Mutations in a minibinder against the putative acetyltransferase SAR0816

The binder covers a largely hydrophobic surface of SAR0816, a putative acetyltransferase from Staphylococcus aureus. Helices rich in phenylalanine and isoleucine form most of the site, with lysines along one part and a loop bearing proline and serine along another. All structures and outcomes here are computed, and each comparison rests on a prediction of the interface rather than a measured affinity.

Target: MRKFLSKEYHRTNPLWHVYRLVKFSKVFKNVIIIEFSKFIPSMVLKRHIYKQILNINIGNQSSIAYKVMLDIFYPELITIGSNSVIGYNVTILTHEALVDEFRYGPVTIGSNTLIGANATILPGITIGDNVKVAAGTVVSKDIPDNGFAYGNPMYIKMIRR

Starting binder: HSPLGLSPEEEKEMSVAMLQMMKDILEPAQREHRRAHAARRAAGEATEESEDMDDQMEEAFQEILRKLPKIRKDILAQ

Predicted starting complex, target first:
């Protein structure tokens, strides 16, 4: 079960009044940093920027590849363990703005975990250690340690040995 | 992902250069924002909402630019 907080909206979608939910200055800063960082090839610089400006918890030797899209409202709710790889063009979401609902929740990615290119991680997801997420997967439920996840809808296969 | 295979000193040099490039883009953008804000006030076009938006944009520029020297220092110390 994904872990998120939720607020319902009945007449106007939450993005119409989004700056009542999150401060504009925070979003503007996050957008600038995330867009600049997409094209930075230095993993050292990216890690410093993400930790110090976006307040993301990232363990040692984790790599965030080219064009990764991090959540612009709550990037600080993202935690990535050590020695993990976030592939090209992965999207990590810690909020969802629906027509009648606004959700936000943390995303935790463990250590020694590969998130394949173009995967999308939904808010409130916990991905364990030693996990492989296949390219293009929509991660819609938690993945235990040593799991292999693929597809949309997502399936989980356990890799034991 | 793609590690660049650079030496530690080459990685530092590249990181500092890219950080400087970010500063060189953002400082002129901040100056232009300040100029546009002053022009709107001088023209009598400022509203309470536009002033708040302008203040928040300035806050965002300052937050980013303020942290760049510390990031540079940390990169060079490693």
């Amino acid at each position: 079960m994904r872990k998120f907080l939720s607020k319902e909206y009945h007449r106007t979608n939450p993005l119409w009044h989004v700056y009542r939910l999150v401060k504009f200055s925070k979003v503007f800063k996050n957008v600038i940093i995330i867009e600049f960082s997409k094209f930075i090839p230095s993993m050292v610089l990216k890690r410093h920027i993400y930790k110090q400006i976006l307040n993301i918890n990232i363990g040692n030797q984790s790599s965030i590849a080219y064009k990764v899209m991090l959540d612009i409202f709550y990037p600080e709710l993202i935690t990535i363990g050590s020695n993990s790889v976030i592939g090209y063009n992965v999207t990590i979401l810690t909020h969802e703005a629906l027509v009648d609902e606004f959700r936000y929740g943390p995303v935790t990615i463990g250590s020694n975990t590969l998130i394949g290119a173009n995967a999308t991680i939904l808010p409130g997801i916990t991905i364990g250690d030693n996990v492989k997420v296949a390219a293009g997967t929509v991660v819609s439920k938690d993945i235990p340690d040593n799991g292999f996840a693929y597809g949309n809808p997502m399936y989980i296969k356990m890799i034991r040995r | 992902h793609s590690p660049l295979g650079l030496s530690p000193e080459e990685e530092k040099e590249m990181s500092v250069a890219m950080l400087q490039m970010m500063k060189d883009i953002l400082e002129p953008a901040q100056r232009e924002h300040r100029r546009a804000h002053a022009a709107r006030r001088a023209a009598g076009e400022a509203t309470e909402e536009s002033e708040d938006m302008d203040d928040q944009m300035e806050e965002a520029f300052q937050e980013i630019l303020r942290k760049l020297p510390k990031i540079r220092k940390d990169i060079l110390a490693q």

The binder has 78 residues and meets the target with an N-terminal loop and two helices. Each round mutates the best design so far, called the parent. Mutations always refer to the binder.

Round 1 tests K70H+Q78Y near the C-terminus, where K70 grazes target Q52 and Q78 grazes target V44 and H48. Predicted affinity is essentially unchanged. H70 stays marginal and Y78 finds no lasting contact, suggesting that neither ring adds useful packing.

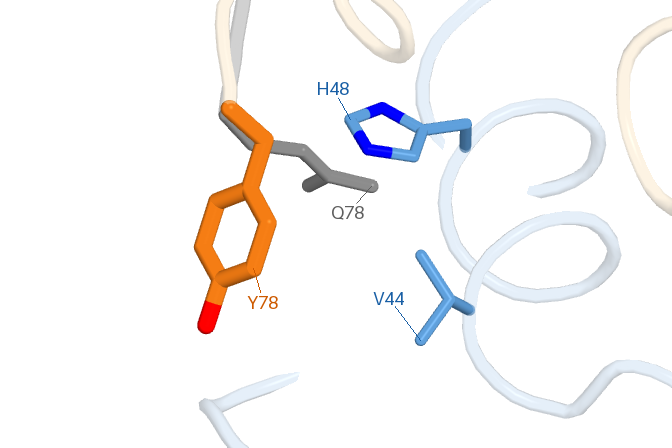
Q78Y beside target V44 and H48, with the old side chain in gray, the new one in orange and target residues in blue. Here and below, any dashes link polar atoms that lie close in one sampled model; the discussion ignores those that don't recur across predictions.

Round 2 makes Q56E in helix 2. Q56 lies against target K23, F24 and S25 and hydrogen bonds to the backbone of the latter two. The variant is predicted to bind about as well as the parent. Glutamate keeps all these contacts, and its charge brings no evident benefit.

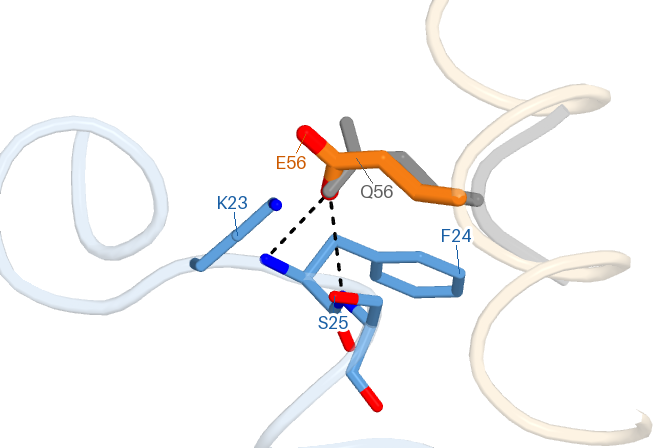
Q56E with target K23, F24 and S25.

Round 3 combines L4Y+E11W. L4, in the N-terminal loop, rests on target P41, while E11 in helix 1 hydrogen bonds to target S42 and touches V44. Predicted affinity decreases. Y4 has no stable partner, W11 touches S42 without the bond, and helix 1 loses several other contacts. Either larger ring could be responsible.

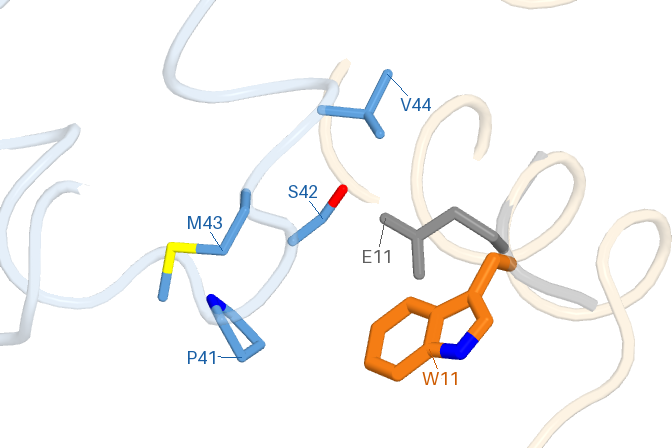
E11W with target P41, S42, M43 and V44.

In round 4, H1W+Q56S replaces a histidine touching target V85 and the glutamine bonded to the backbone of target F24 and S25. Predicted affinity probably decreases. W1 makes no persistent contact, and S56 keeps some packing but loses both bonds. Serine may be too short, although its effect is not isolated.

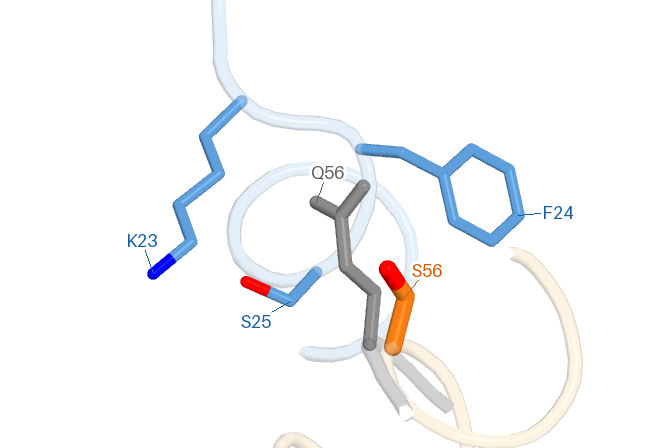
Q56S with target K23, F24 and S25.

Round 5 tests L4W, enlarging the leucine on target P41. Little changes in predicted affinity. W4 keeps that contact and adds a hydrogen bond to the P41 backbone, a gain perhaps offset as binder M18 leaves target I40 and binder Q56 loses its bond to target F24.

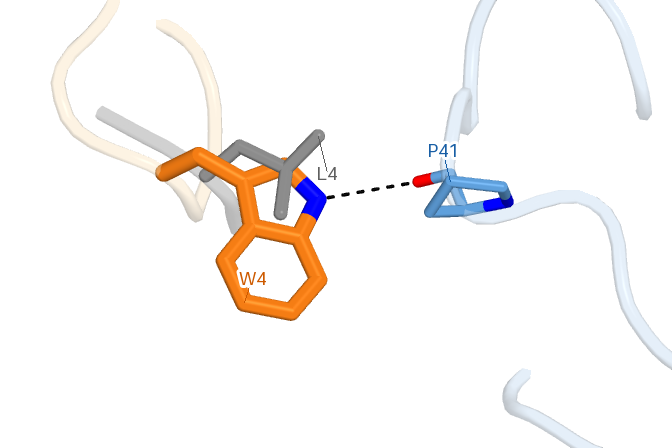
L4W beside target P41.

Round 6 introduces P3Y+M57K. P3 has no stable target contact, and M57 in helix 2 lies against target F24 and F28. This design is predicted to bind better and becomes the parent. Y3 packs against target P41 and M43 and bonds to the P41 backbone. K57 retains both phenylalanine contacts, plausibly through its hydrocarbon stem. This round alone cannot divide the credit.

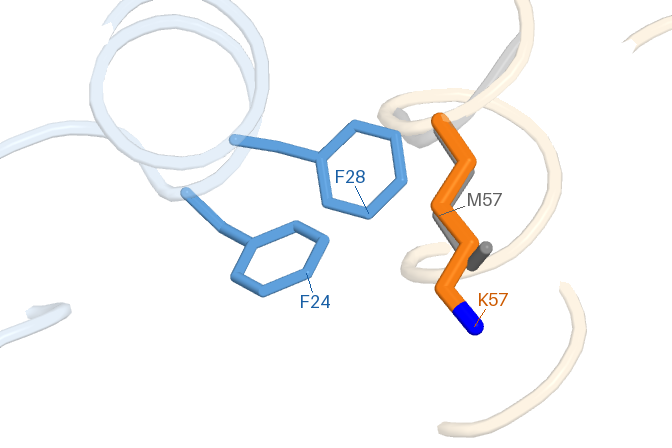
M57K with target F24 and F28.

Round 7 applies Y3F+I25F to the tyrosine on target P41 and M43 and a helix 1 isoleucine on target F36. Predicted binding stays about level. F3 only brushes P41 and F25 has no lasting contact, so the contacts do not explain why the pair is tolerated.

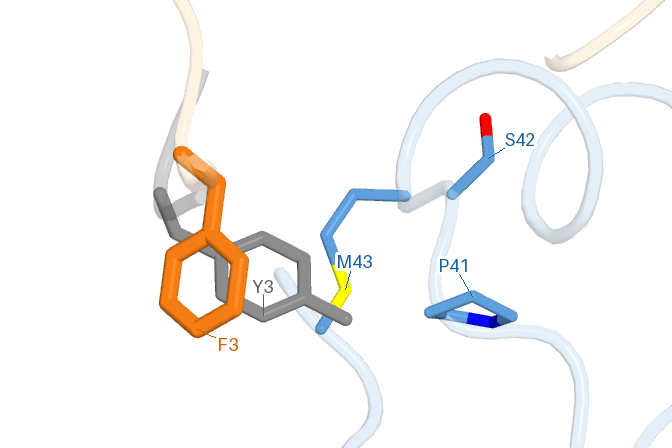
Y3F with target P41, S42 and M43.

Round 8 tests M21W+I25M in helix 1, where M21 has no regular partner and I25 touches target F36. There is no appreciable change in predicted affinity. Both new residues reach F36, but binder E11 loses its bond to target S42, which may cancel any benefit.

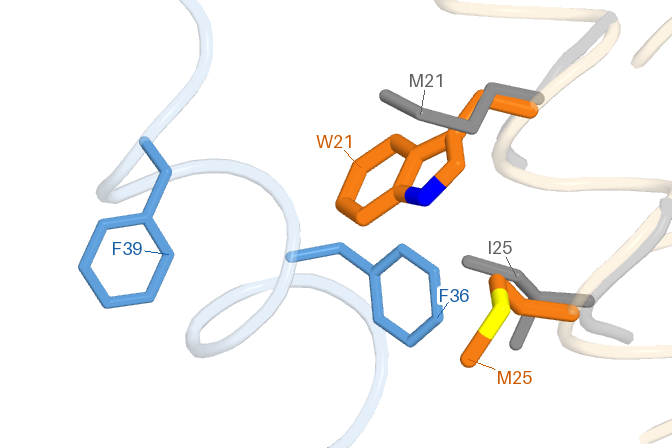
M21W+I25M with target F36 and F39.

In round 9, E11D shortens the acidic side chain that bonds to target S42 and touches V44. Predicted affinity increases, and the mutation is carried forward. D11 keeps the bond and gives up V44, while binder Y3, M14 and S15 gain contacts with target Y66, P41 and L45, respectively. The shorter link may let this end of the binder settle closer.

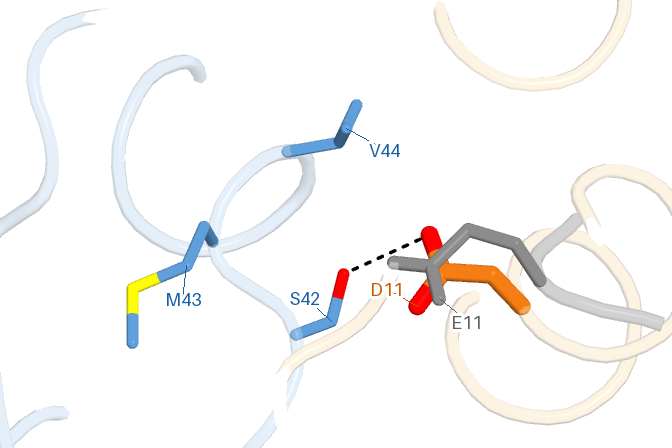
E11D with target S42, M43 and V44.

Round 10 makes Y3F alone, removing the hydroxyl from a residue that now touches target P41, M43, Y66 and Y88 and shares a backbone hydrogen bond with P41. The variant is predicted to bind much like the parent, which is retained. F3 holds none of these contacts steadily, a loss that leaves the neutral outcome unexplained.

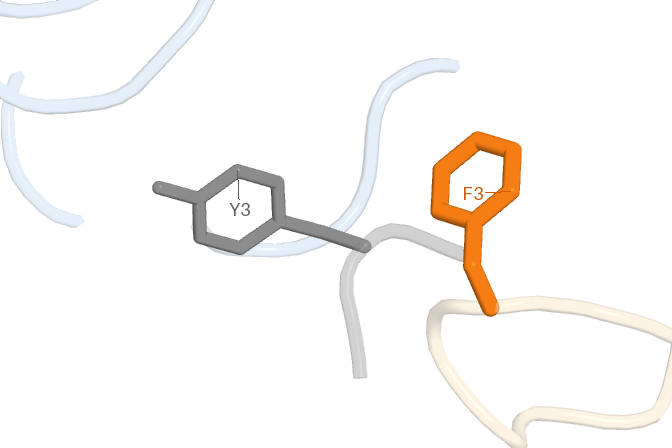
Y3F, with the old binder laid onto the new pose and no target residue close enough to be drawn.

Round 11 tests M18I at a helix 1 position that covers target I40 and P41. Predicted affinity holds steady. I18 keeps both contacts and adds target L45, while binder Y3 loses target Y66. Either hydrophobic side chain appears to suit this patch.

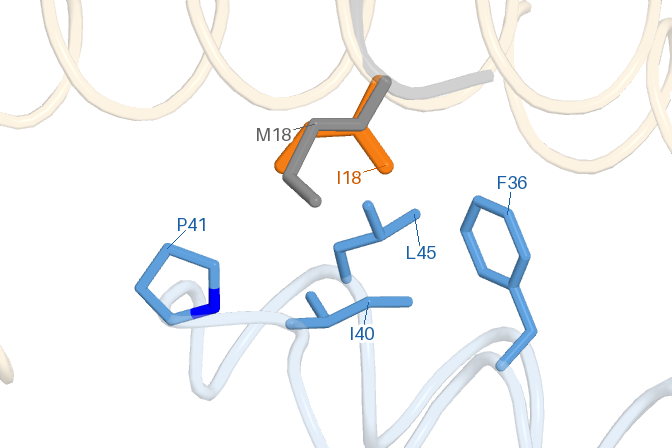
M18I with target F36, I40, P41 and L45.

Round 12 introduces S2N+H33N, in the N-terminal loop and helix 1, at positions without stable target contacts. The design is predicted to bind slightly better and becomes the parent. N2 lightly touches target P41, S42 and M43, and N33 remains unengaged. Such faint contacts do not clearly account for the gain.

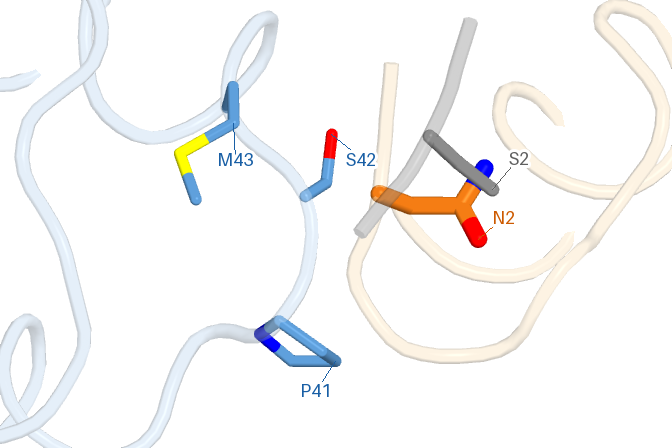
S2N with target P41, S42 and M43.

In round 13, M14Q+K57I alters a helix 1 methionine on target P41 and S42 and the lysine on target F24 and F28. The result is a decrease in predicted affinity. Q14 only grazes P41, I57 loses F24, and binder Y3 shifts its hydrogen bonds. Poorer packing at either site could contribute.

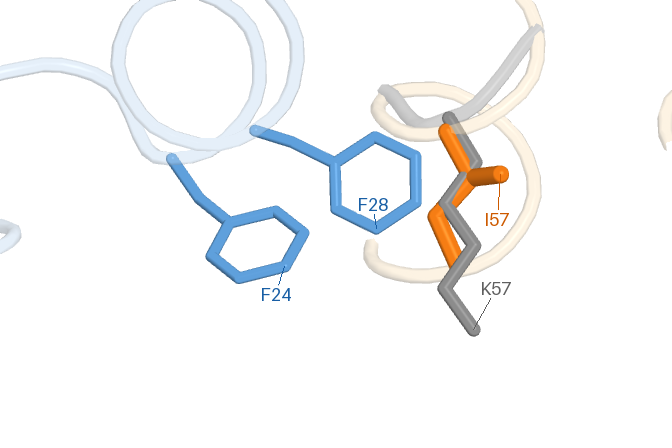
K57I with target F24 and F28.

Round 14 makes the single reversion K57M, again at the lysine lying across target F24 and F28. The variant is predicted to bind worse. Methionine touches both rings too, so the local contacts do not explain the difference. Lysine may add a favorable attraction between its positive charge and the aromatic faces, though contacts also shift at the binder's N-terminus.

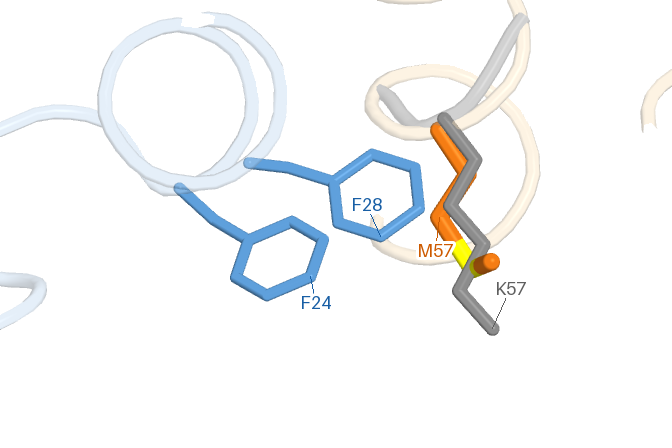
K57M with target F24 and F28.

Round 15 tests H1Q+D11L. In the parent, H1 shares a backbone hydrogen bond with target M43, and D11 bonds to target S42. Predicted affinity decreases sharply. Q1 merely brushes target M43 and Q61, L11 has no lasting contact, and binder Y3 leaves target P41 and M43. A leucine side chain cannot hydrogen bond, which may loosen the whole region, but H1Q could share responsibility.

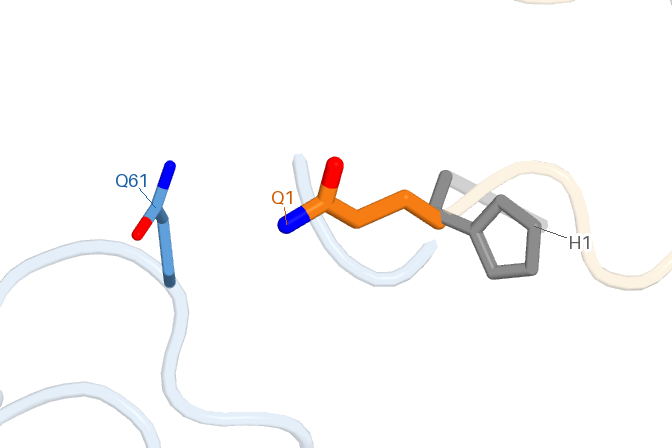
H1Q beside target Q61.

Round 16 restores two starting residues with Y3P+D11E. Y3 touches target P41, M43, A65, Y66 and Y88 and bonds to the backbones of P41 and Y66, while D11 holds target S42. The reverted design is predicted to bind worse. P3 only skims P41, E11 keeps the S42 bond and regains target V44, and binder H1 loses its bond to target M43. Proline lacks both an aromatic ring and a backbone NH, which may compound the disadvantage of glutamate seen in round 9.

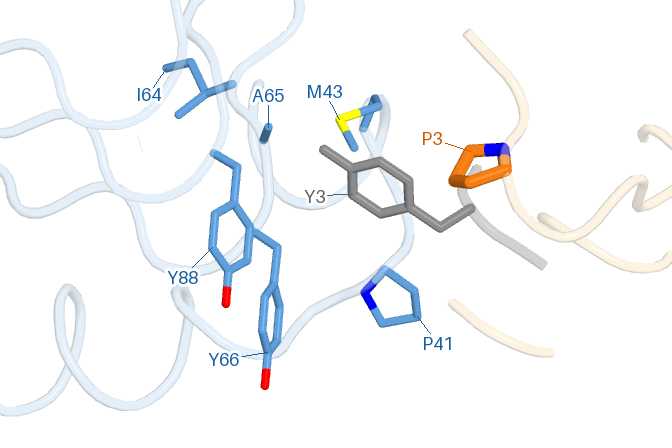
Y3P with target P41, M43, I64, A65, Y66 and Y88.

The best design is the parent from round 12, carrying S2N+P3Y+E11D+H33N+M57K. It is predicted to bind far better than the starting binder, and its interface is modelled with confidence.

Final binder: HNYLGLSPEEDKEMSVAMLQMMKDILEPAQRENRRAHAARRAAGEATEESEDMDDQKEEAFQEILRKLPKIRKDILAQ

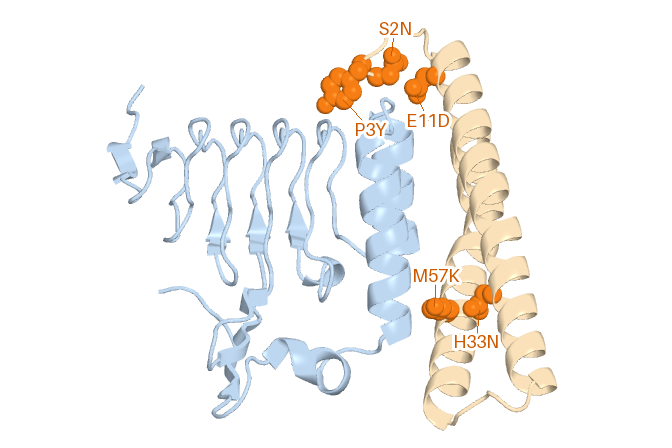
The final complex, with the target in pale blue, the binder in pale orange and side chains that differ from the start as orange spheres.

The predictions favor a binder that holds target P41, S42 and M43 with both hydrogen bonds and packing. At binder position 11, aspartate is preferred to glutamate as the partner for target S42. Binder H1 and Y3 supply backbone bonds, and Y3 reaches target A65, Y66 and Y88, although phenylalanine fares similarly in the parents where it is tried. Hydrophobic residues at binder positions 4, 14 and 18 cover target P41, with tryptophan tolerated at 4 and isoleucine at 18.

Along helix 2, the predictions favor lysine over methionine at position 57, against target F24 and F28, and accept glutamine or glutamate at 56 to reach the target backbone. Binder M22, F61, I64, I71 and I75 cover the hydrophobic helices, and binder E59 and E63 pair with target K23 and K29, though these positions are untested. Extra aromatic bulk near target F36 or at the binder's C-terminus brings no predicted gain. On the evidence of paired mutations only, the choices to avoid are a hydrophobic residue at binder position 11, serine at 56, glutamine at 14 and isoleucine at 57.